# Fitting a helical minibinder to an Rrf2 family protein

How does a small, soluble protein cover an oily surface while also satisfying the charges and backbone groups around it? That is the problem posed by this site on an Rrf2 family protein from Clostridia. Its helices and loops mix leucine, isoleucine, methionine and tryptophan with polar groups that pay a price for giving up water unless they find a new partner.

Target sequence: MKISTKGRYALEIVTDLAVHSDREHPESLKAVSLRRGLSEKYLERIVRELKTAGILNSSRGAKGGYWIEKSPESLTVKDTLRAVEGEMAPVECLTTVKECGIDCSKCPTRETWGVMWEIILQTMEDVTISDLVKRAMENAGSIKTEYGRMS

The binder has 64 residues, arranged as two helices joined by a short loop.

Starting sequence: SEKKEKEKEFEEMVKEAYESLRALAEEIKNAPSLEELFDKMDEALELKEKYSKKLFKFAEEYLQ

Every structure and binding effect here is computed, and none is measured. Each round makes one or two replacements in the best design so far, called the reference, and compares the variant with it.

## Round 1: K29Q+L34S

How does K29Q+L34S change binding?

Prediction: It erodes binding.

In the reference, L34 on helix 2 rests against target L11, E12 and L132, while K29 on helix 1 hydrogen-bonds through its backbone to target R135. The variant cannot be placed reliably on the target. Serine probably leaves a nonpolar patch poorly covered, although the two replacements cannot be separated.

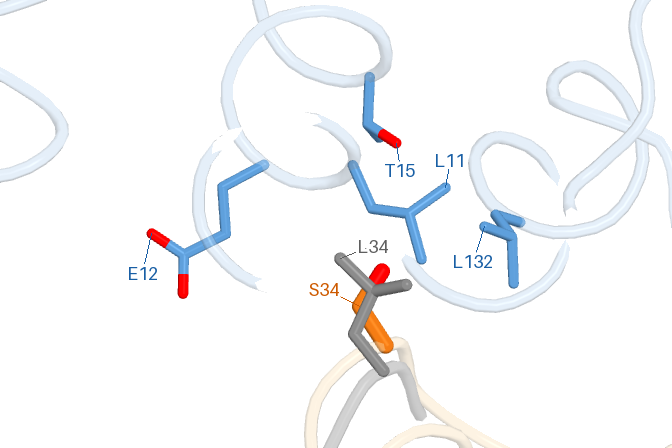
L34S beside target L11, E12, T15 and L132, with the old side chain gray, the new one orange and target residues blue. Only one of the repeated predictions is pictured each time, with dashes for its possible hydrogen bonds; the text goes by what most predictions agree on, which may be fewer bonds.

## Round 2: L55E

Suppose L55E is present. Does this become a poorer binder?

Prediction: No, about as good as before, and the reference stays.

L55 on helix 2 touches target T109. Glutamate keeps that contact and also reaches target T112. Both threonines carry hydroxyl groups, which may make a polar neighbor tolerable.

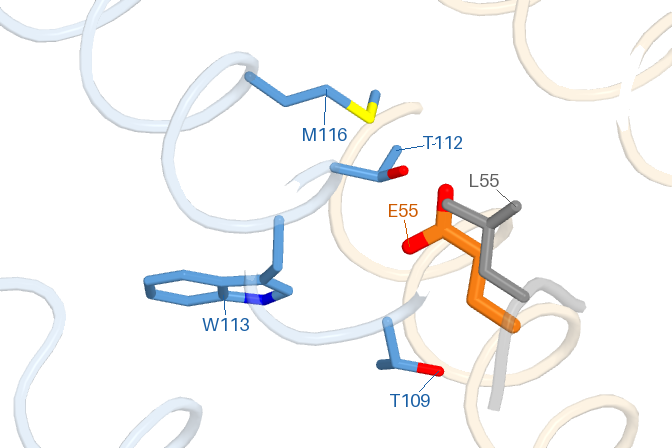
L55E with target T109, T112, W113 and M116.

## Round 3: L21Y

Which word fits the binding of L21Y, stronger or weaker?

Prediction: Neither; about equal, so leucine stays.

On helix 1, tyrosine meets the same target residues as leucine: W113, M116 and I120. Binder Y18 also picks up target V115. This nonpolar patch seems to accommodate a larger ring without rewarding it.

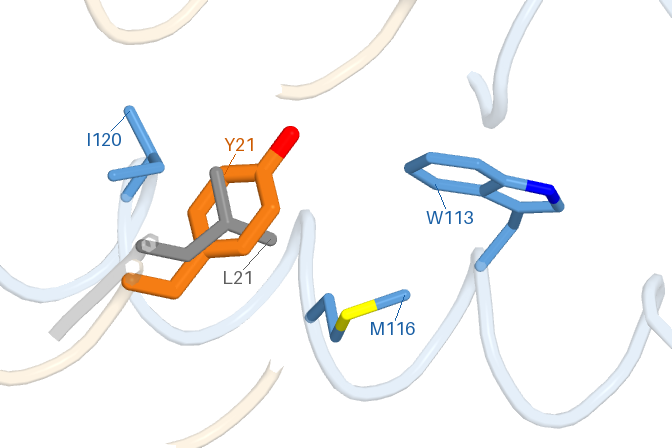
L21Y with target W113, M116 and I120.

## Round 4: L21Y+K53R

Imagine choosing between L21Y+K53R and the reference. Does the variant bind better or worse?

Prediction: Neither, it is about the same, and it is not kept.

This time Y21 retains target M116 and I120 but misses W113. Position 53 on helix 2 has no lasting target contact as lysine or arginine, so that conservative exchange probably matters little.

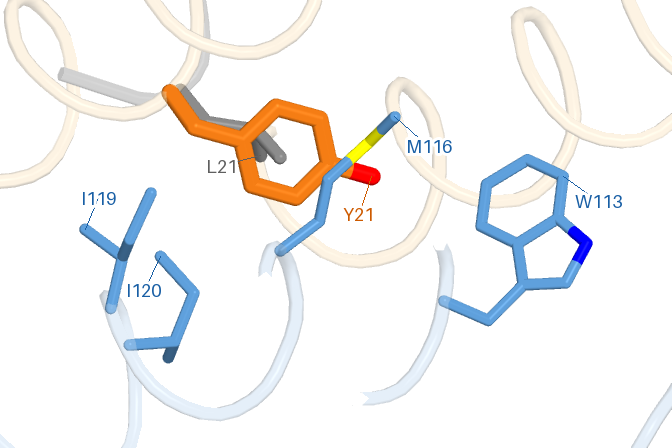
L21Y with target W113, M116, I119 and I120.

## Round 5: A31K+D42A

What would you expect A31K+D42A to do to binding strength, if anything?

Prediction: Probably weaken it.

D42 on helix 2 lies against target K2, hydrogen-bonds to the backbone of target I3 and forms a salt bridge with target R8. Loop residue A31 bonds through its backbone to target R135. No trustworthy complex emerges for the variant. Losing the carboxylate is a plausible cause, since alanine cannot replace its polar interactions, but A31K may contribute.

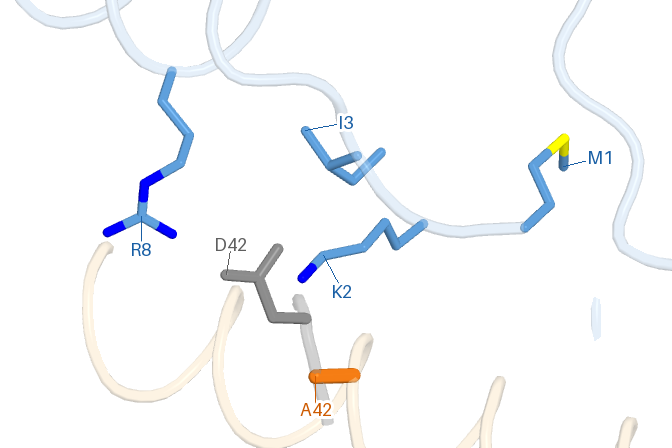
D42A with target M1, K2, I3 and R8.

## Round 6: A31Y+S33T

Is A31Y+S33T going to bind the target worse?

Prediction: Yes, worse.

In the loop, Y31 preserves the backbone bond to target R135. Both new side chains lean on that arginine, whereas S33 only grazes target N139. Salt bridges appear nearby, but binder L21 and I28 lose target I120, and binder Y18 loses target M116. The bulkier loop may gain its contacts at the expense of helix 1's nonpolar packing.

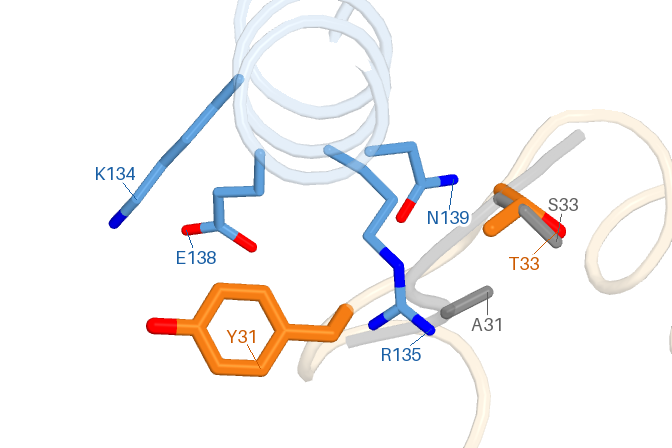
A31Y+S33T with target K134, R135, E138 and N139, the old binder overlaid on the new pose.

## Round 7: F10Y

Briefly, what does F10Y do to binding?

Prediction: It boosts binding greatly, and this variant becomes the reference.

F10 on helix 1 sits against target P108. Tyrosine hydrogen-bonds to that proline's backbone and contacts target T109. Its hydroxyl probably anchors the ring by satisfying a backbone carbonyl. Packing shifts too: binder Y18 gains target T112 and V115, and binder L21 gains target I119, while binder A17, I28 and L45 give up some contact.

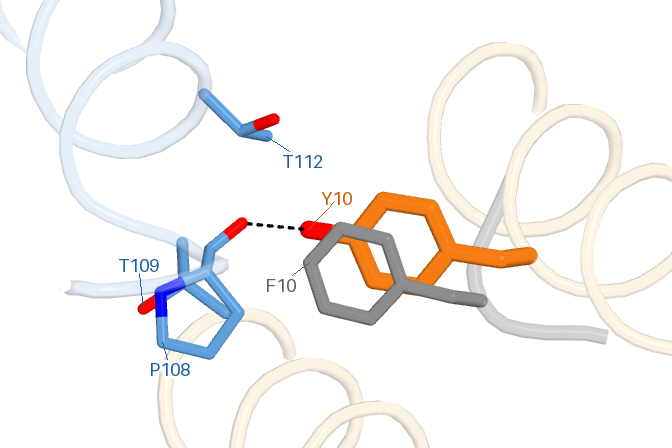
F10Y with target P108, T109 and T112.

## Round 8: N30D+E46I

Suppose we introduce N30D+E46I. Is the result a poorer binder?

Prediction: Yes, a much poorer one.

E46 on helix 2 forms a salt bridge with target K2, whereas isoleucine merely brushes target M1. Position 30, ending helix 1, scarcely reaches target R135 in either form. The recent gains of binder Y18 and L21 also vanish. The broken charge pair is a likely contributor, though it is not tested alone.

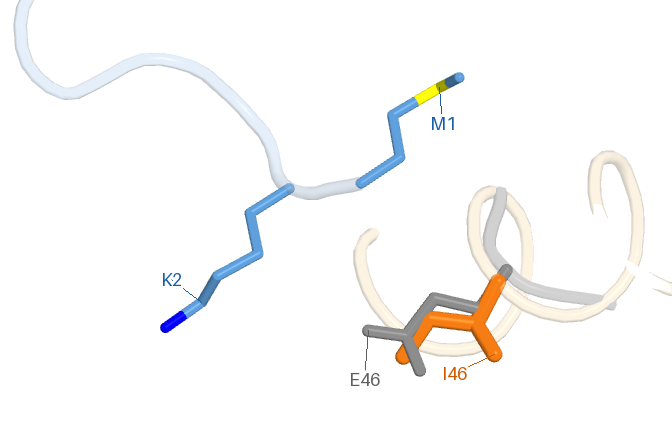
E46I with target M1 and K2.

## Round 9: N30Y+S52A

Stronger or weaker: which describes binding with N30Y+S52A?

Prediction: Weaker.

Y30, like asparagine, hardly meets target R135, and A52 on helix 2 touches target W113 just as serine does. These local contacts do not explain the decline. Losses elsewhere may matter, including the salt bridge from binder K29 to target D126.

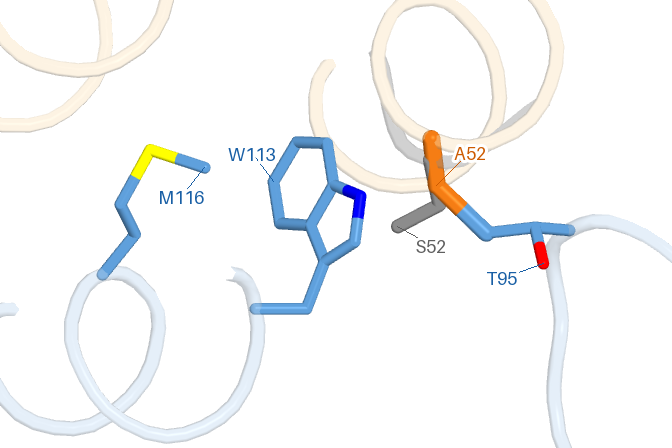
S52A with target T95, W113 and M116.

## Round 10: L45K+E46A

You are weighing an order for L45K+E46A. Does it bind better or worse than the reference?

Prediction: Far worse; binding drops sharply.

L45 on helix 2 nestles among target M1, K2, I3 and I120. Lysine reaches only target M1 and W117, and A46 forfeits the salt bridge to target K2. Putting a charge in oily surroundings and removing a charge pair could both be costly.

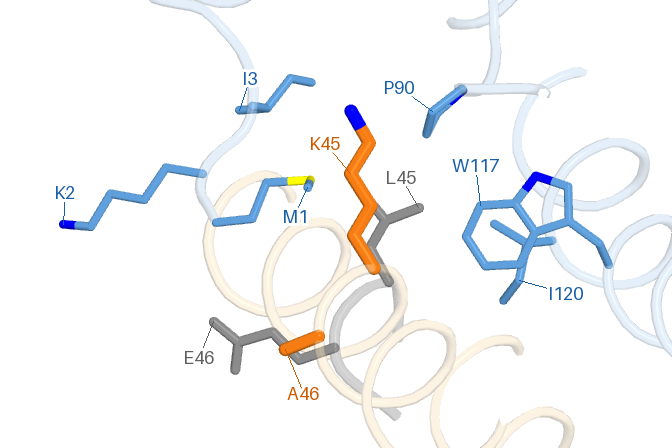
L45K+E46A with target M1, K2, I3, P90, W117 and I120.

## Round 11: L21K+A31R

What effect on binding, if any, do you expect from L21K+A31R?

Prediction: Probably a severe weakening.

In the reference, L21 lies on target M116, I119 and I120, and the A31 backbone bonds to target R135. The variant has no dependable binding geometry. Since tyrosine is tolerated at position 21, lysine's charge is a likelier problem than its size, though A31R may share the blame.

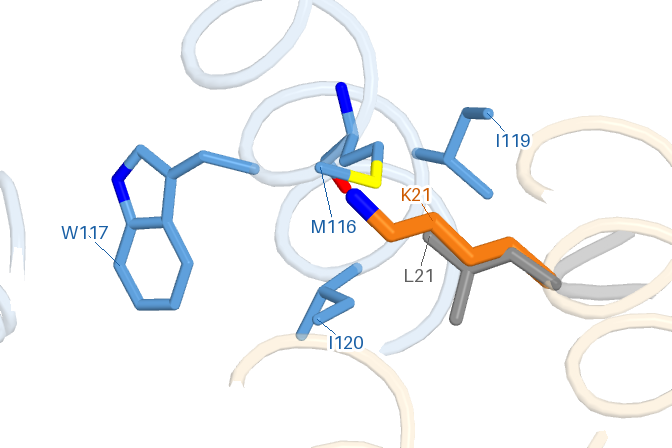
L21K with target M116, W117, I119 and I120, the variant overlaid on the earlier design's pose.

## Round 12: F56M

Will F56M bind the target worse?

Prediction: No, about equally, and the reference is unchanged.

F56, late in helix 2, contacts target I102 and T109, and methionine keeps only the threonine. The phenyl ring's contact with target I102 therefore seems dispensable.

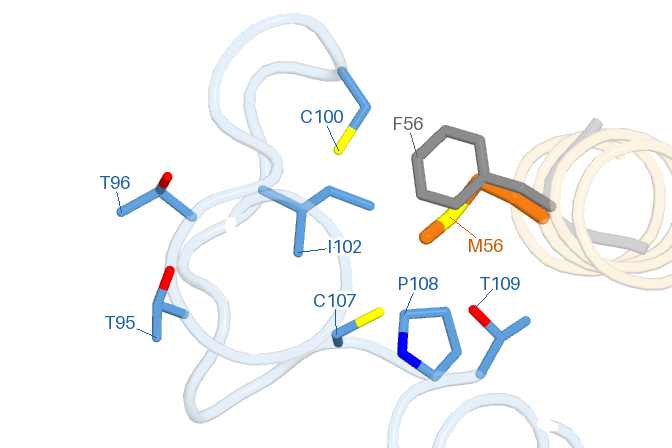
F56M amid target residues including C100, I102, P108 and T109.

## Round 13: L21K+E49K

How, in short, does L21K+E49K alter binding?

Prediction: It erodes binding badly.

Lysine again replaces the leucine facing target M116, I119 and I120. On helix 2, it also replaces E49, which hydrogen-bonds to the backbone of target M1 and touches target L94. The variant's placement is uncertain. Both L21K variants fare alike, suggesting that burying this charge is expensive, although neither isolates it.

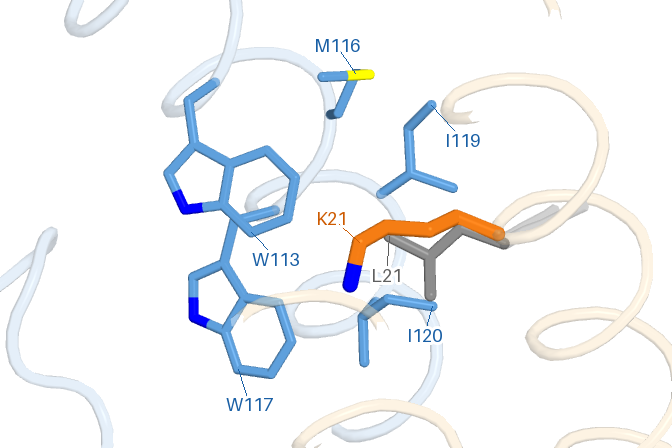
L21K with target W113, M116, W117, I119 and I120.

## Round 14: F38H

With F38H in place, would this be a poorer binder?

Prediction: Yes, a far poorer one.

F38 on helix 2 lies against target R8 and L11, while histidine retains only the arginine. The smaller, more polar ring may be a poor match for the nonpolar surface offered by leucine and arginine's hydrocarbon stem.

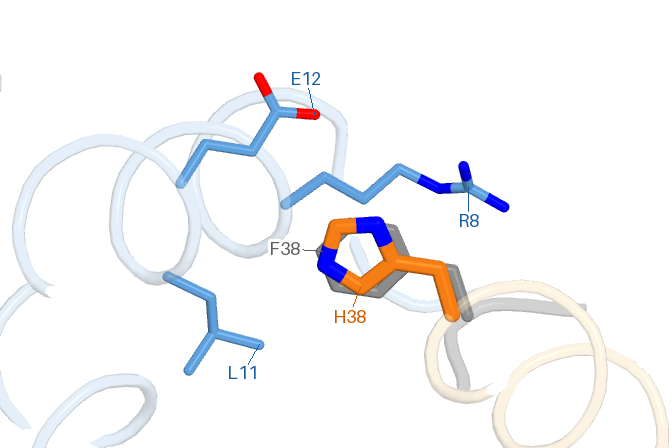
F38H with target R8, L11 and E12.

## Round 15: L45N

Pick the word for binding with L45N: stronger or weaker?

Prediction: Weaker, by a wide margin.

Asparagine hydrogen-bonds to the backbone of target M1 and K2 but loses leucine's contacts with target I3 and I120. Binder L21 and R22 also let go of target I119. The new bonds apparently cannot repay the lost nonpolar packing, perhaps because they merely replace bonds to water.

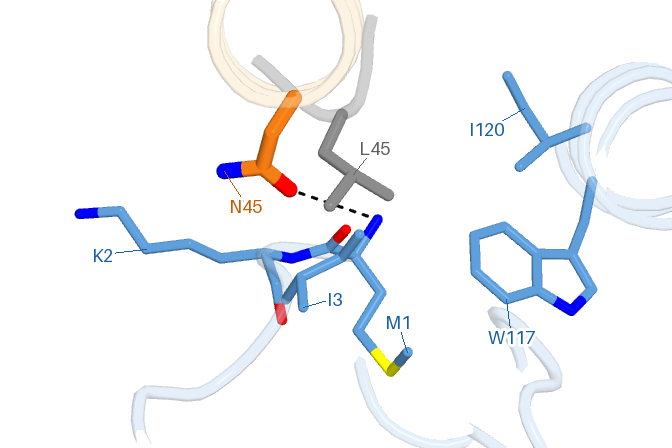
L45N with target M1, K2, I3, W117 and I120.

## Round 16: F56H+E60K

Imagine ordering F56H+E60K. Does it bind better or worse than the reference?

Prediction: Better; binding improves, and both replacements join F10Y in the reference.

Position 56 trades target I102 and T109 for C100 and W113. Farther along helix 2, E60 has no stable partner, but K60 hydrogen-bonds to the backbone of target C100 and lies against it and target I102. Lysine's reach and donor group plausibly secure this target loop, although either replacement could carry the gain.

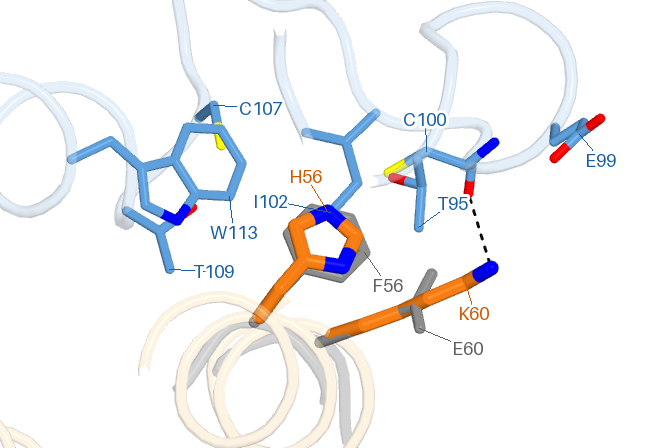
F56H+E60K amid target residues including C100, I102, T109 and W113.

## Round 17: F38L+E49D

What, if anything, should F38L+E49D do to binding strength?

Prediction: Probably strengthen it, so both replacements enter the reference.

L38 stays against target R8 and adds a backbone hydrogen bond to it, while binder D39 gains a salt bridge to the same arginine. Like histidine, leucine loses target L11, which suggests that polarity matters more here than that particular contact. D49 keeps the bond to target M1 but leaves target L94 and sits near the like charge of target E92. Better engagement of the arginine may outweigh that repulsion, but neither replacement is tested alone.

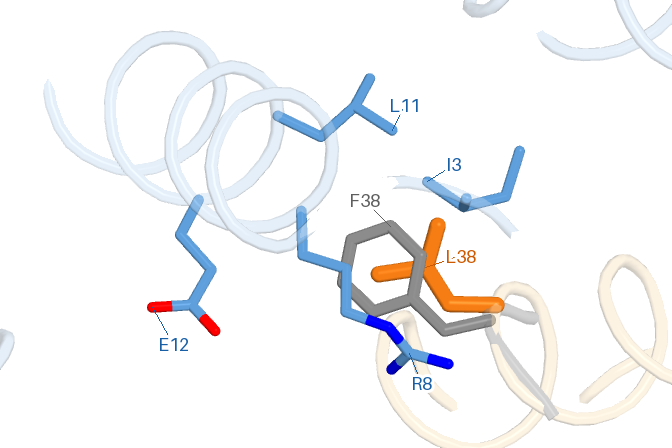
F38L with target I3, R8, L11 and E12.

## Round 18: P32A

Is P32A going to bind worse?

Prediction: No, about equally, so proline stays.

Either residue at this loop position hydrogen-bonds through its backbone to target N139. That interaction apparently has no need of the proline ring.

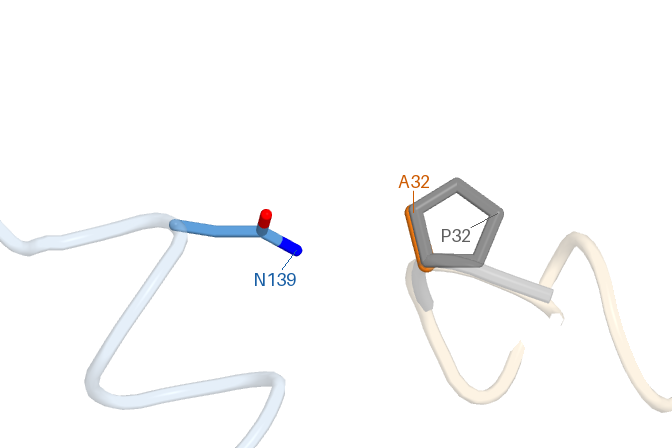
P32A with target N139.

## What this target wants from a binder

The best design is the round 17 variant, carrying F10Y+F38L+E49D+F56H+E60K. It is predicted to bind far better than the start, and its interface is modelled with confidence.

Final sequence: SEKKEKEKEYEEMVKEAYESLRALAEEIKNAPSLEELLDKMDEALELKDKYSKKLHKFAKEYLQ

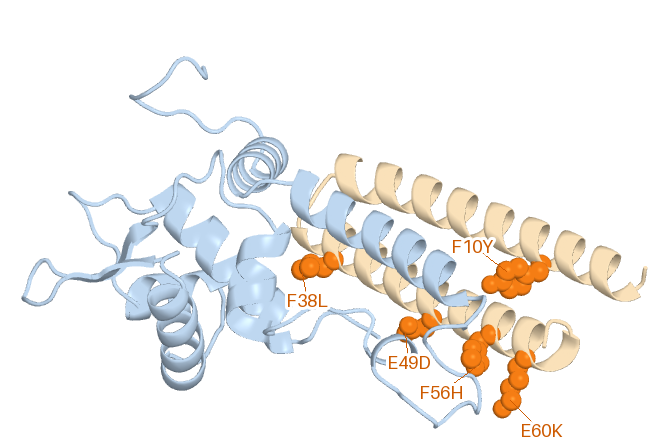
The whole final complex, with the target pale blue, the binder pale orange and side chains that differ from the start as orange spheres.

The predictions favor a nonpolar core: leucine or tyrosine at binder position 21 against target M116 and I120, leucine at 45 against target I3 and I120, and hydrophobic side chains at 34 and 38 along the target helix bearing R8 and L11.

Around that core, they favor polar groups with definite partners. The clearest case is binder Y10, which bonds to the backbone of target P108. Paired replacements give less direct support for acids at binder positions 42 and 46, facing target R8 and K2, and for binder H56 with K60 beside target C100. Binder D49, favored together with L38, preserves a bond to the backbone of target M1.

The predictions argue against charged or strongly polar side chains in the core, even ones that add hydrogen bonds, and against removing the acids that meet the target's amino-terminal region. Extra bulk in the binder's loop also looks unhelpful, since its backbone already reaches target R135 and N139.